Mutating a minibinder against TsaE

The target is the tRNA threonylcarbamoyladenosine biosynthesis protein TsaE from the Parcubacteria group, possibly a single domain of it: MKYVSKSSQDTHQIAQDFLNTIQYHIGDSYVVALQGDLGSGKTAFTQEVGKILGVKENMHSPTFVIEKIYAIDFKNFKRLIHIDAYRLEKEQELLHLGWEEIIKEPENLIFLEWPENVSDIVPERARKIYFKFIDDTTREISFDEAQDKSYE

The starting design is a minibinder of 93 residues: MSRREREDEERYEELRERLFEFLEERIREERKKKKNGDYPIPDEFYSVAGYLINPDVDEEDLEDYSFASPEMREVLEEFVKVRERVIERRRRR

Modelled complex:
């Protein structure tokens, strides 16, 4: 599915549509990989997810701190985890922060910015959302439901 | 690369890895306290991690590392000095 966002209200609706595609999850964590260049709307999308899920804090990009954990109550999930791998040079750096434990928890809903910087440890089951800068007010957001159910 | 530059780069990576090992141990300890299902890691641990990873984070941006053990603190204090030299050198053109 491909969406065009021209406002935060559009991004909010797209985030709602995305969350509606998530079914009750069994097994390991639910990982959402956010791919796109700087300014393509990844953080803004994640902020709207947080608002829909009742996160009361402002969800700033965790670029300087790498990872932020928020309490939620959404389907089987109890934690929304926002990770920004922009500055990571090695997968080992994220492993030092407990990634292997985080990804095995079924109650974790994980939004990972810049997954290409840690591609060796991003699970193949990860749901992918693609962001494209169009112009100052316009972003393109796309995701595919069918391919996210692969166990590869 | 000069001998001193090479020695600085090697020491930088050595100290950085030791600090990550300290952080990993502390993170594991904090997670053992999650009886209520809460998963928080204190923000100061993430601040140190950001400092280790991001060359644009200065020492003054670290709020507090008094939580560090005496051993970790000694390693961190040496790392600050070595890091300053390495990062300044890498930024020159």
């Amino acid at each position: 599915m491909k969406y065009v966002s021209k406002s935060s209200q559009d991004t909010h609706q797209i985030a709602q549509d995305f969350l509606n595609t998530i079914q009750y999850h069994i097994g390991d964590s639910y990982v959402v990989a956010l791919q796109g260049d700087l300014g393509s709307g990844k953080t803004a999308f994640t902020q709207e997810v947080g608002k829909i899920l009742g996160v009361k804090e402002n969800m700033h990009s965790p670029t300087f701190v790498i990872e932020k954990i928020y309490a939620i109550d959404f389907k089987n999930f109890k934690r929304l985890i926002h990770i920004d791998a922009y500055r990571l040079e090695k997968e080992q750096e994220l492993l030092h922060l407990g990634w292997e434990e985080i990804i095995k928890e079924p109650e974790n809903l994980i939004f990972l910015e810049w997954p290409e910087n840690v591609s060796d440890i991003v699970p193949e089951r990860a749901r992918k959302i693609y962001f494209k800068f169009i112009d100052d007010t316009t972003r393109e957001i796309s995701f595919d439901e069918a391919q996210d159910k692969s166990y590869e | 690369m000069s001998r001193r530059e090479r020695e600085d780069e090697e020491r930088y990576e050595e100290l950085r890895e030791r600090l990550f090992e300290f952080l990993e141990e502390r993170i594991r300890e904090e997670r053992k306290k999650k009886k209520n299902g809460d998963y928080p890691i204190p923000d100061e641990f993430y601040s140190v991690a950001g400092y280790l990873i991001n060359p644009d984070v200065d020492e003054e941006d670290l709020e507090d590392y008094s939580f560090a053990s005496p051993e970790m603190r000694e390693v961190l204090e040496e790392f600050v000095k070595v890091r300053e030299r390495v990062i300044e050198r890498r930024r020159r053109r």

The site on the target includes helical residues E93, H96, L97, E101 and I102, strand residues E67, K68, I69, R79 and I81, and loop residues V65, I66, R87 to K90 and E105. Every target residue discussed here is numbered above 60, and every binder residue below 60.

All structures and binding effects described here are computed, not measured in a laboratory. Each trial mutates the best design so far, the incumbent, and is compared with it. The first incumbent is the starting design, which the model cannot place reliably on the target.

In terms of predicted binding, E24G in trial 1 is a large improvement over the incumbent, and it is kept. The binder now settles into a defined position, with G24 of its first helix grazing target H96 and L97. Removing the long, charged side chain probably lets the helix approach this patch closely.

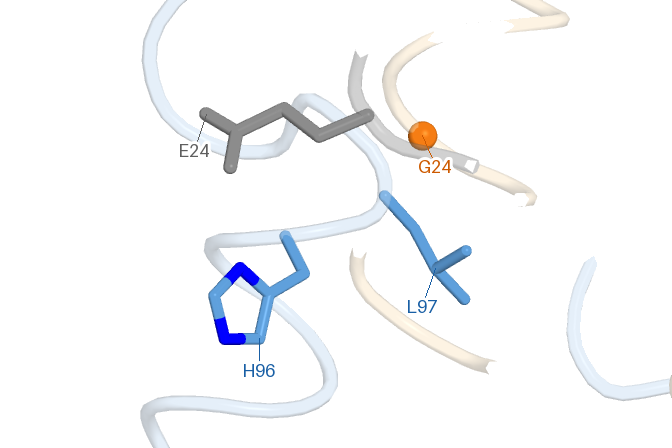
E24G beside target H96 and L97, with the old side chain in gray, the new one in orange and target residues in blue. Throughout, dashed lines are the polar contacts of just the one model drawn; a bond that most other predictions lack is treated as absent in the text.

Here is the call for trial 2, G24P+Y46F: predicted binding is sharply down, and the pair is dropped. G24 lay by target H96 and L97, and Y46 of the second helix rested on V65 and K68, but the mutant has no dependable placement. Proline tends to distort helices and is a plausible cause, although neither mutation is tested alone.

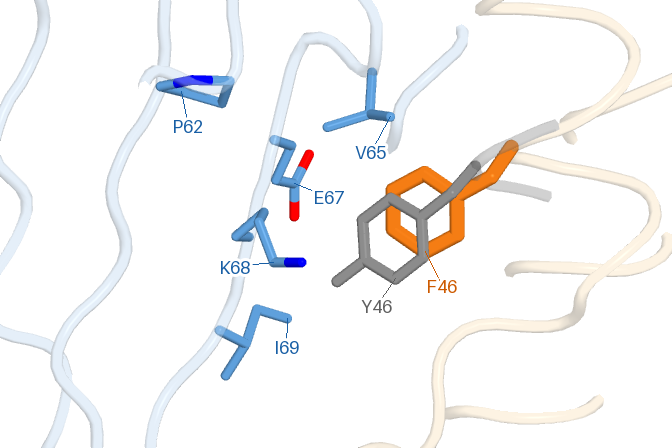
Y46F near target V65, E67, K68 and I69.

Trial 3 makes Y12L+I53V. The predicted outcome is a gain of affinity, and both are carried forward. Position 12 makes no lasting contact in either form, while the smaller V53 keeps target I66 and R87 but leaves F64. The binder shifts: E17 trades a hydrogen bond to target H96 for a salt bridge to K90, I27 meets L97, Y46 hydrogen-bonds to E67, and F20 leaves L88. The new seating may explain the gain.

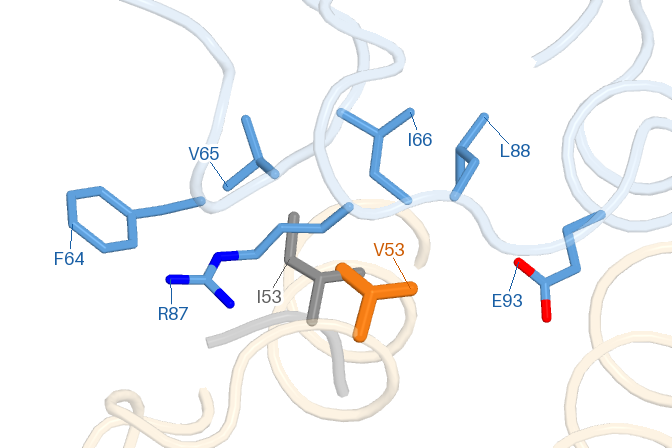
I53V near target F64, I66 and R87.

In terms of predicted binding, L23D+D38K in trial 4 is a long step backward, and it is discarded. Helical position 23 moves from brushing target H96 to brushing L97, and loop position 38 stays at the edge of R79. Binder Y46 loses E67 and V53 loses I66, though contacts form elsewhere. Aspartate beside a leucine and lysine beside an arginine could both be unfavorable.

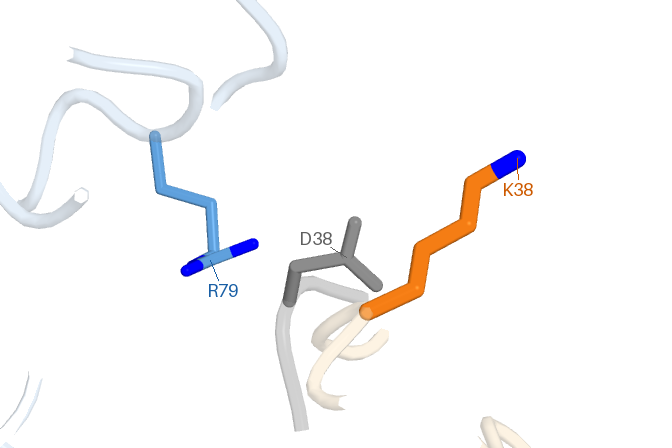
D38K near target R79, with the old binder laid onto the new pose.

For trial 5, D38V+Y39E, the call is that predicted binding is flat, so the incumbent stays. V38 lies against target R79 and E105, where aspartate only skimmed R79. E39 reaches lightly toward R79, whereas Y39 had no stable partner. Binder P40 gains I69, but R31 loses its salt bridge to E101, so the changes may cancel.

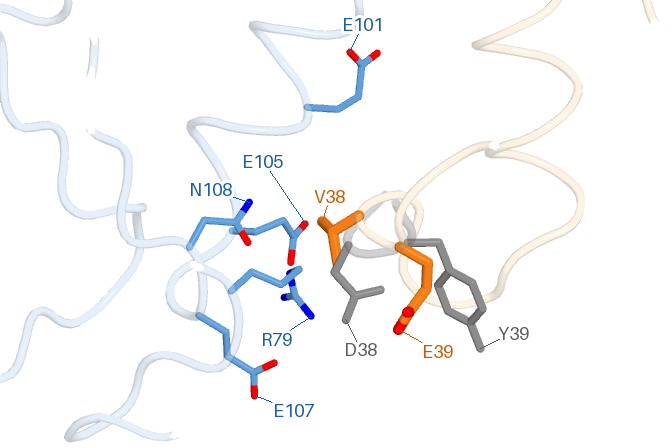
D38V+Y39E near target R79, E101 and E105.

Trial 6 makes G24Q+R28N. The predicted outcome is a large loss of affinity, and neither is kept. These first-helix positions lightly touched target H96 and E101, respectively, and the binder can no longer be placed with confidence. Glutamate, proline and glutamine at 24 have all accompanied this result, suggesting that there is little room here, though R28N may contribute.

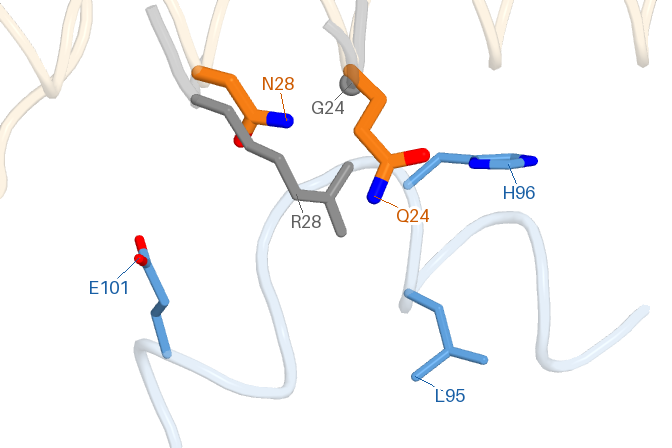
G24Q+R28N near target L95, H96 and E101.

In terms of predicted binding, K32R+V57L in trial 7 is an improvement, and this design becomes the incumbent. Helical position 32 remains without a steady partner, and loop residue L57 leans on target F64 as valine did. Binder R31 gains packing against E101, while N54 leaves F64. These small changes do not clearly explain the gain.

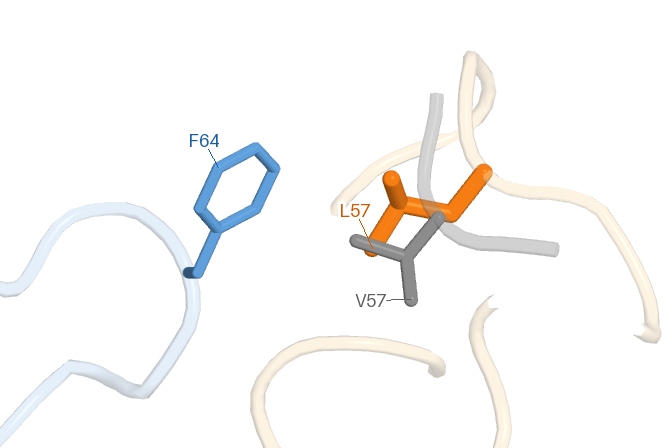
V57L beside target F64.

The call for trial 8, E21H+P55I, is that predicted binding is down, and the pair is set aside. H21 in the first helix sits against target H96, just as glutamate did. I55 gives up the proline's faint contact with R87, and binder R31 loses its packing with E101 as N54 regains F64. Glutamate may complement the target histidine better, or proline may have stiffened its loop usefully.

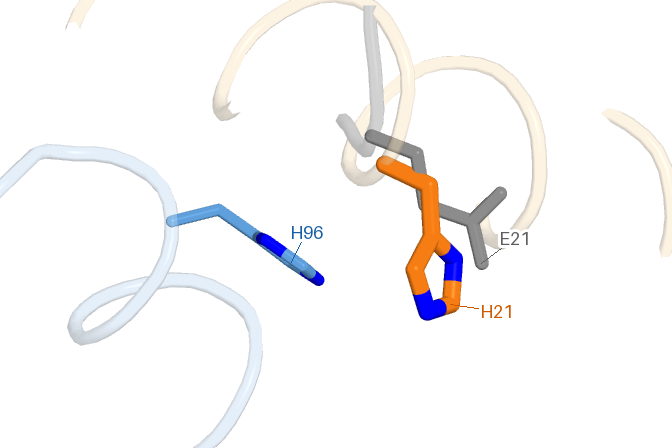
E21H beside target H96.

Trial 9 makes L23Y+R31I. The predicted outcome is a large loss of affinity, and the incumbent stands. Y23 reaches target L97, where leucine had no steady contact, and I31 meets I102 in place of the arginine's E101. The binder shifts, gaining contacts at H96 and L88, but Y46 loses its hydrogen bond to E67 and N54 leaves R87. Added hydrophobic contact may be a poor exchange for a positive charge beside an acidic patch.

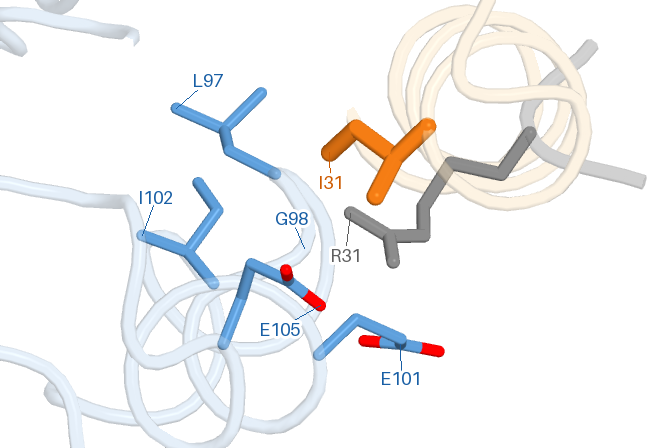
R31I near target L97, E101, I102 and E105.

In terms of predicted binding, I27T+N54W in trial 10 falls far behind the incumbent and is dropped. The loop tryptophan spreads across target T63, F64 and R87, where asparagine met only R87. In the first helix, however, T27 loses the isoleucine's hold on L97, and R31 slips from E101. A smaller, polar side chain probably covers L97 poorly, though the tryptophan's bulk could also be costly.

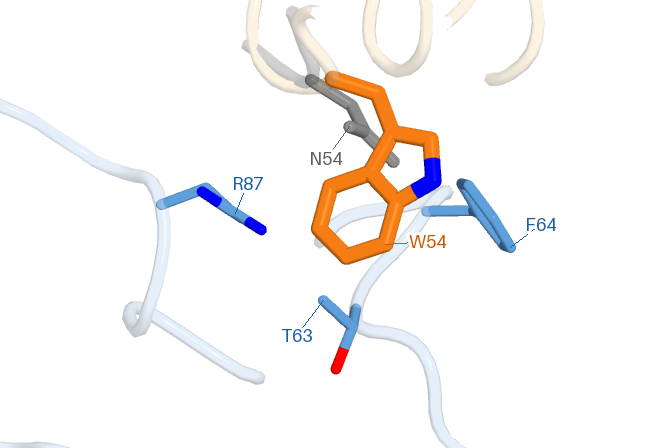
N54W near target T63, F64 and R87.

Here is the call for trial 11, R16H: predicted binding is steeply down, and arginine stays. From the first helix, R16 forms salt bridges with target E89 and E93, lies along E89 and hydrogen-bonds to the backbone of R87. Histidine retains only a hydrogen bond to E93. Shorter and mostly uncharged, it apparently cannot span the two carboxylates. This single mutation shows how much the prediction depends on position 16.

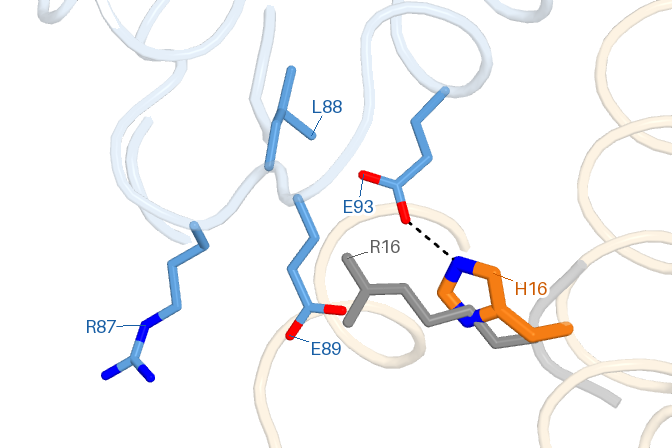
R16H near target R87, E89 and E93.

Trial 12 makes E17D+A49Y. The predicted outcome is a large loss of affinity, and both are discarded. D17 keeps the salt bridge to target K90 but lies near the like charge of E93. In the second helix, A49 just reached I66 and L97, whereas tyrosine presses against F64, V65, I66 and L88. The binder shifts, and I27, R31 and Y39 lose L97, E101 and I102, respectively. The ring may be levering the surfaces out of register.

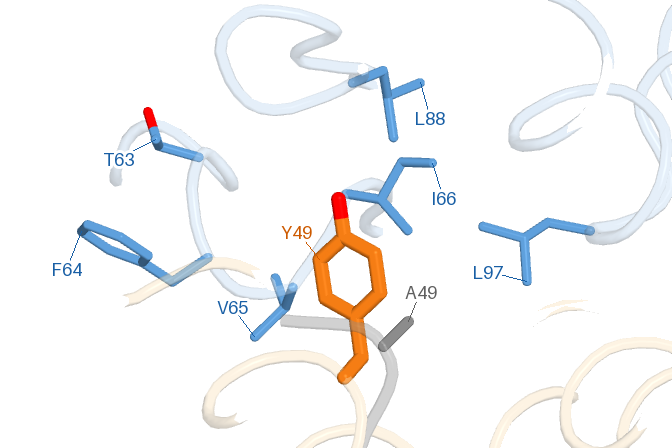
A49Y near target F64, V65, I66 and L88.

In terms of predicted binding, R16Q+A49Y in trial 13 is a major step backward, and it is not kept. The model finds no convincing arrangement for the complex. Glutamine lacks the charge that paired R16 with target E89 and E93, and tyrosine again replaces a small residue by I66 and L97. Either could be responsible.

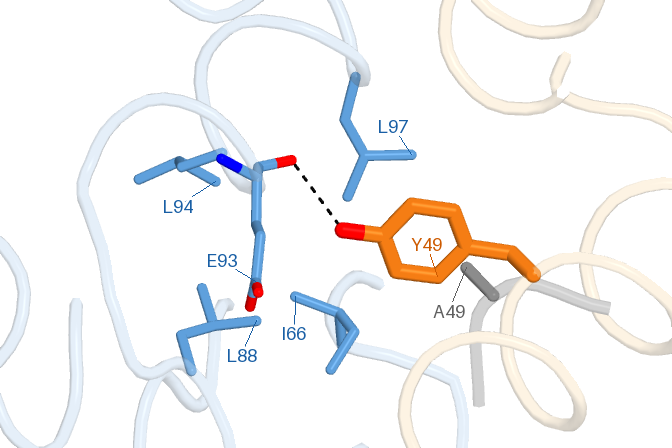
A49Y near target I66, L88, E93 and L97.

For trial 14, Y46F+S47R, the call is that predicted binding is up, and both second-helix mutations are carried forward. F46 gives up target V65 and the hydrogen bond to E67, but still lies against E67 and now reaches L97. R47 skims V65 as serine did, and binder E17 loses its salt bridge to K90. The more hydrophobic ring may suit L97, although the credit cannot be divided. The result also points to proline as the likelier problem in trial 2.

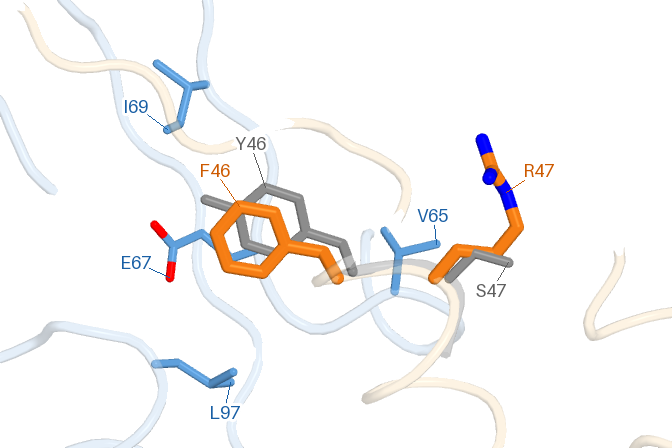
Y46F+S47R near target V65, E67, I69 and L97.

Trial 15 makes R47W+V53Q. The predicted outcome is a large loss of affinity, and the incumbent remains. R47 was marginal to target V65, while V53 nestled against I66 and R87; the mutant has no reliable binding position. A polar glutamine probably fits poorly against I66, and the bulky tryptophan may interfere too.

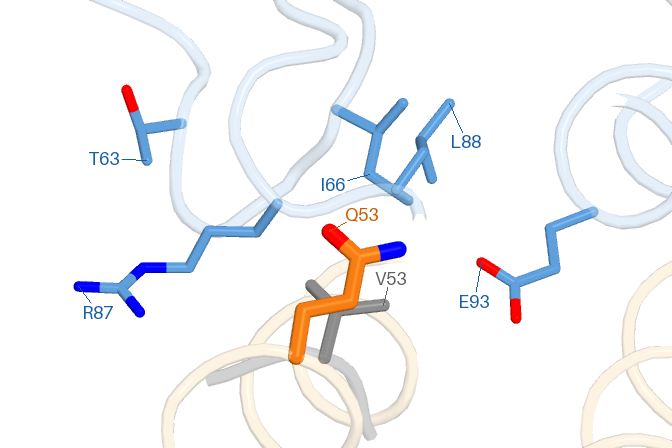
V53Q near target I66, R87 and L88.

In terms of predicted binding, D38V+Y39E in trial 16 is a step backward, and it is dropped. Position 38 has no steady contact before or after. Y39, however, now rests on target I69, R79 and I102, and glutamate loses all three. This probably explains why the same pair was neutral in trial 5, when the tyrosine was not yet engaged.

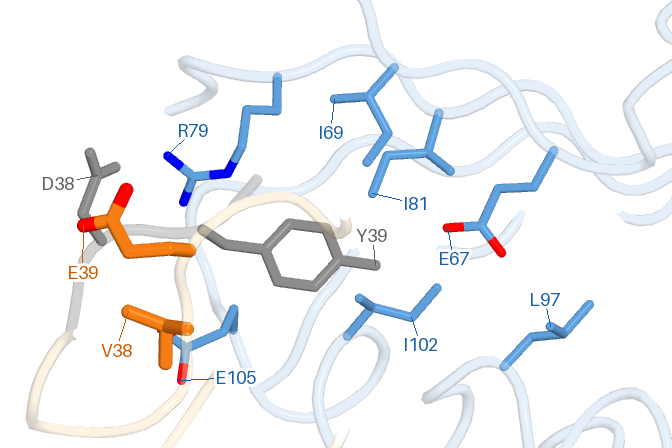
D38V+Y39E near target I69, R79 and I102.

The call for trial 17, R16K+Y39E, is that predicted binding is down, so neither is kept. K16 preserves the salt bridges to target E89 and E93, but loses the packing with E89 and the backbone hydrogen bond to R87. E39 again forfeits the tyrosine's contacts. The decline is milder than with R16H, suggesting that charge supplies much of what position 16 needs.

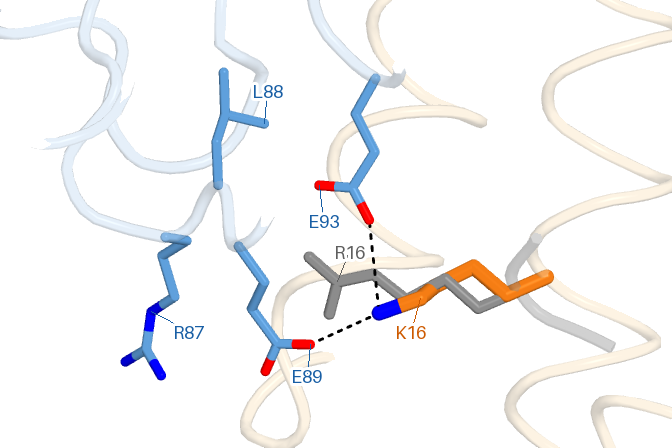
R16K near target R87, E89 and E93.

Trial 18 makes D38V alone. The predicted outcome is essentially no change in affinity, and the incumbent stays. Valine only brushes target R79, where aspartate had no regular contact. This implicates Y39E in the loss in trial 16.

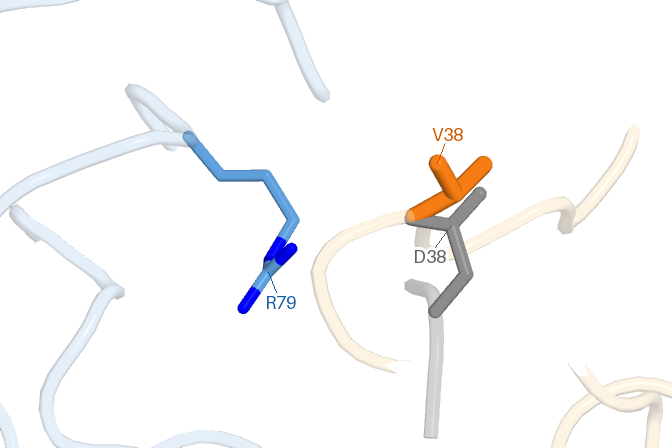
D38V near target R79, with the old binder laid onto the new pose.

The best design overall comes from trial 14 and carries Y12L+E24G+K32R+Y46F+S47R+I53V+V57L. Its interface is modelled with confidence, and its predicted binding is far better than that of the start.

Its sequence is: MSRREREDEERLEELRERLFEFLGERIREERRKKKNGDYPIPDEFFRVAGYLVNPDLDEEDLEDYSFASPEMREVLEEFVKVRERVIERRRRR

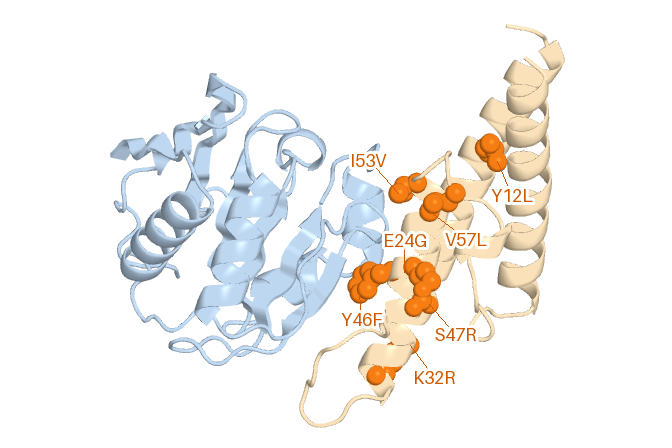
The final complex, with the target in pale blue, the binder in pale orange and side chains that differ from the start as orange spheres.

Against this target, the predictions favor a hydrophobic core flanked by positive charges. Binder F20, I27, F46 and A49 gather around target L97, with F20 also covering E93 and H96, and E21 lying against H96. On one flank, R16 pairs with target E89 and E93 and bonds to the backbone of R87. On the other, R31 pairs with E101 and E105. Aromatic Y39 covers target I69, R79 and I102, while compact V53 meets I66 and R87, with N54 also against R87.

The predictions also favor glycine at binder position 24 and a small residue at 49, and they tolerate valine at 38. They argue against losing the charge at 16 and against glutamate at 39 once the tyrosine is engaged. On the weaker evidence of paired mutations, they disfavor polar residues at 27 and 53, replacing R31, and bulky rings at 23, 49 or 54, even where those rings add contacts.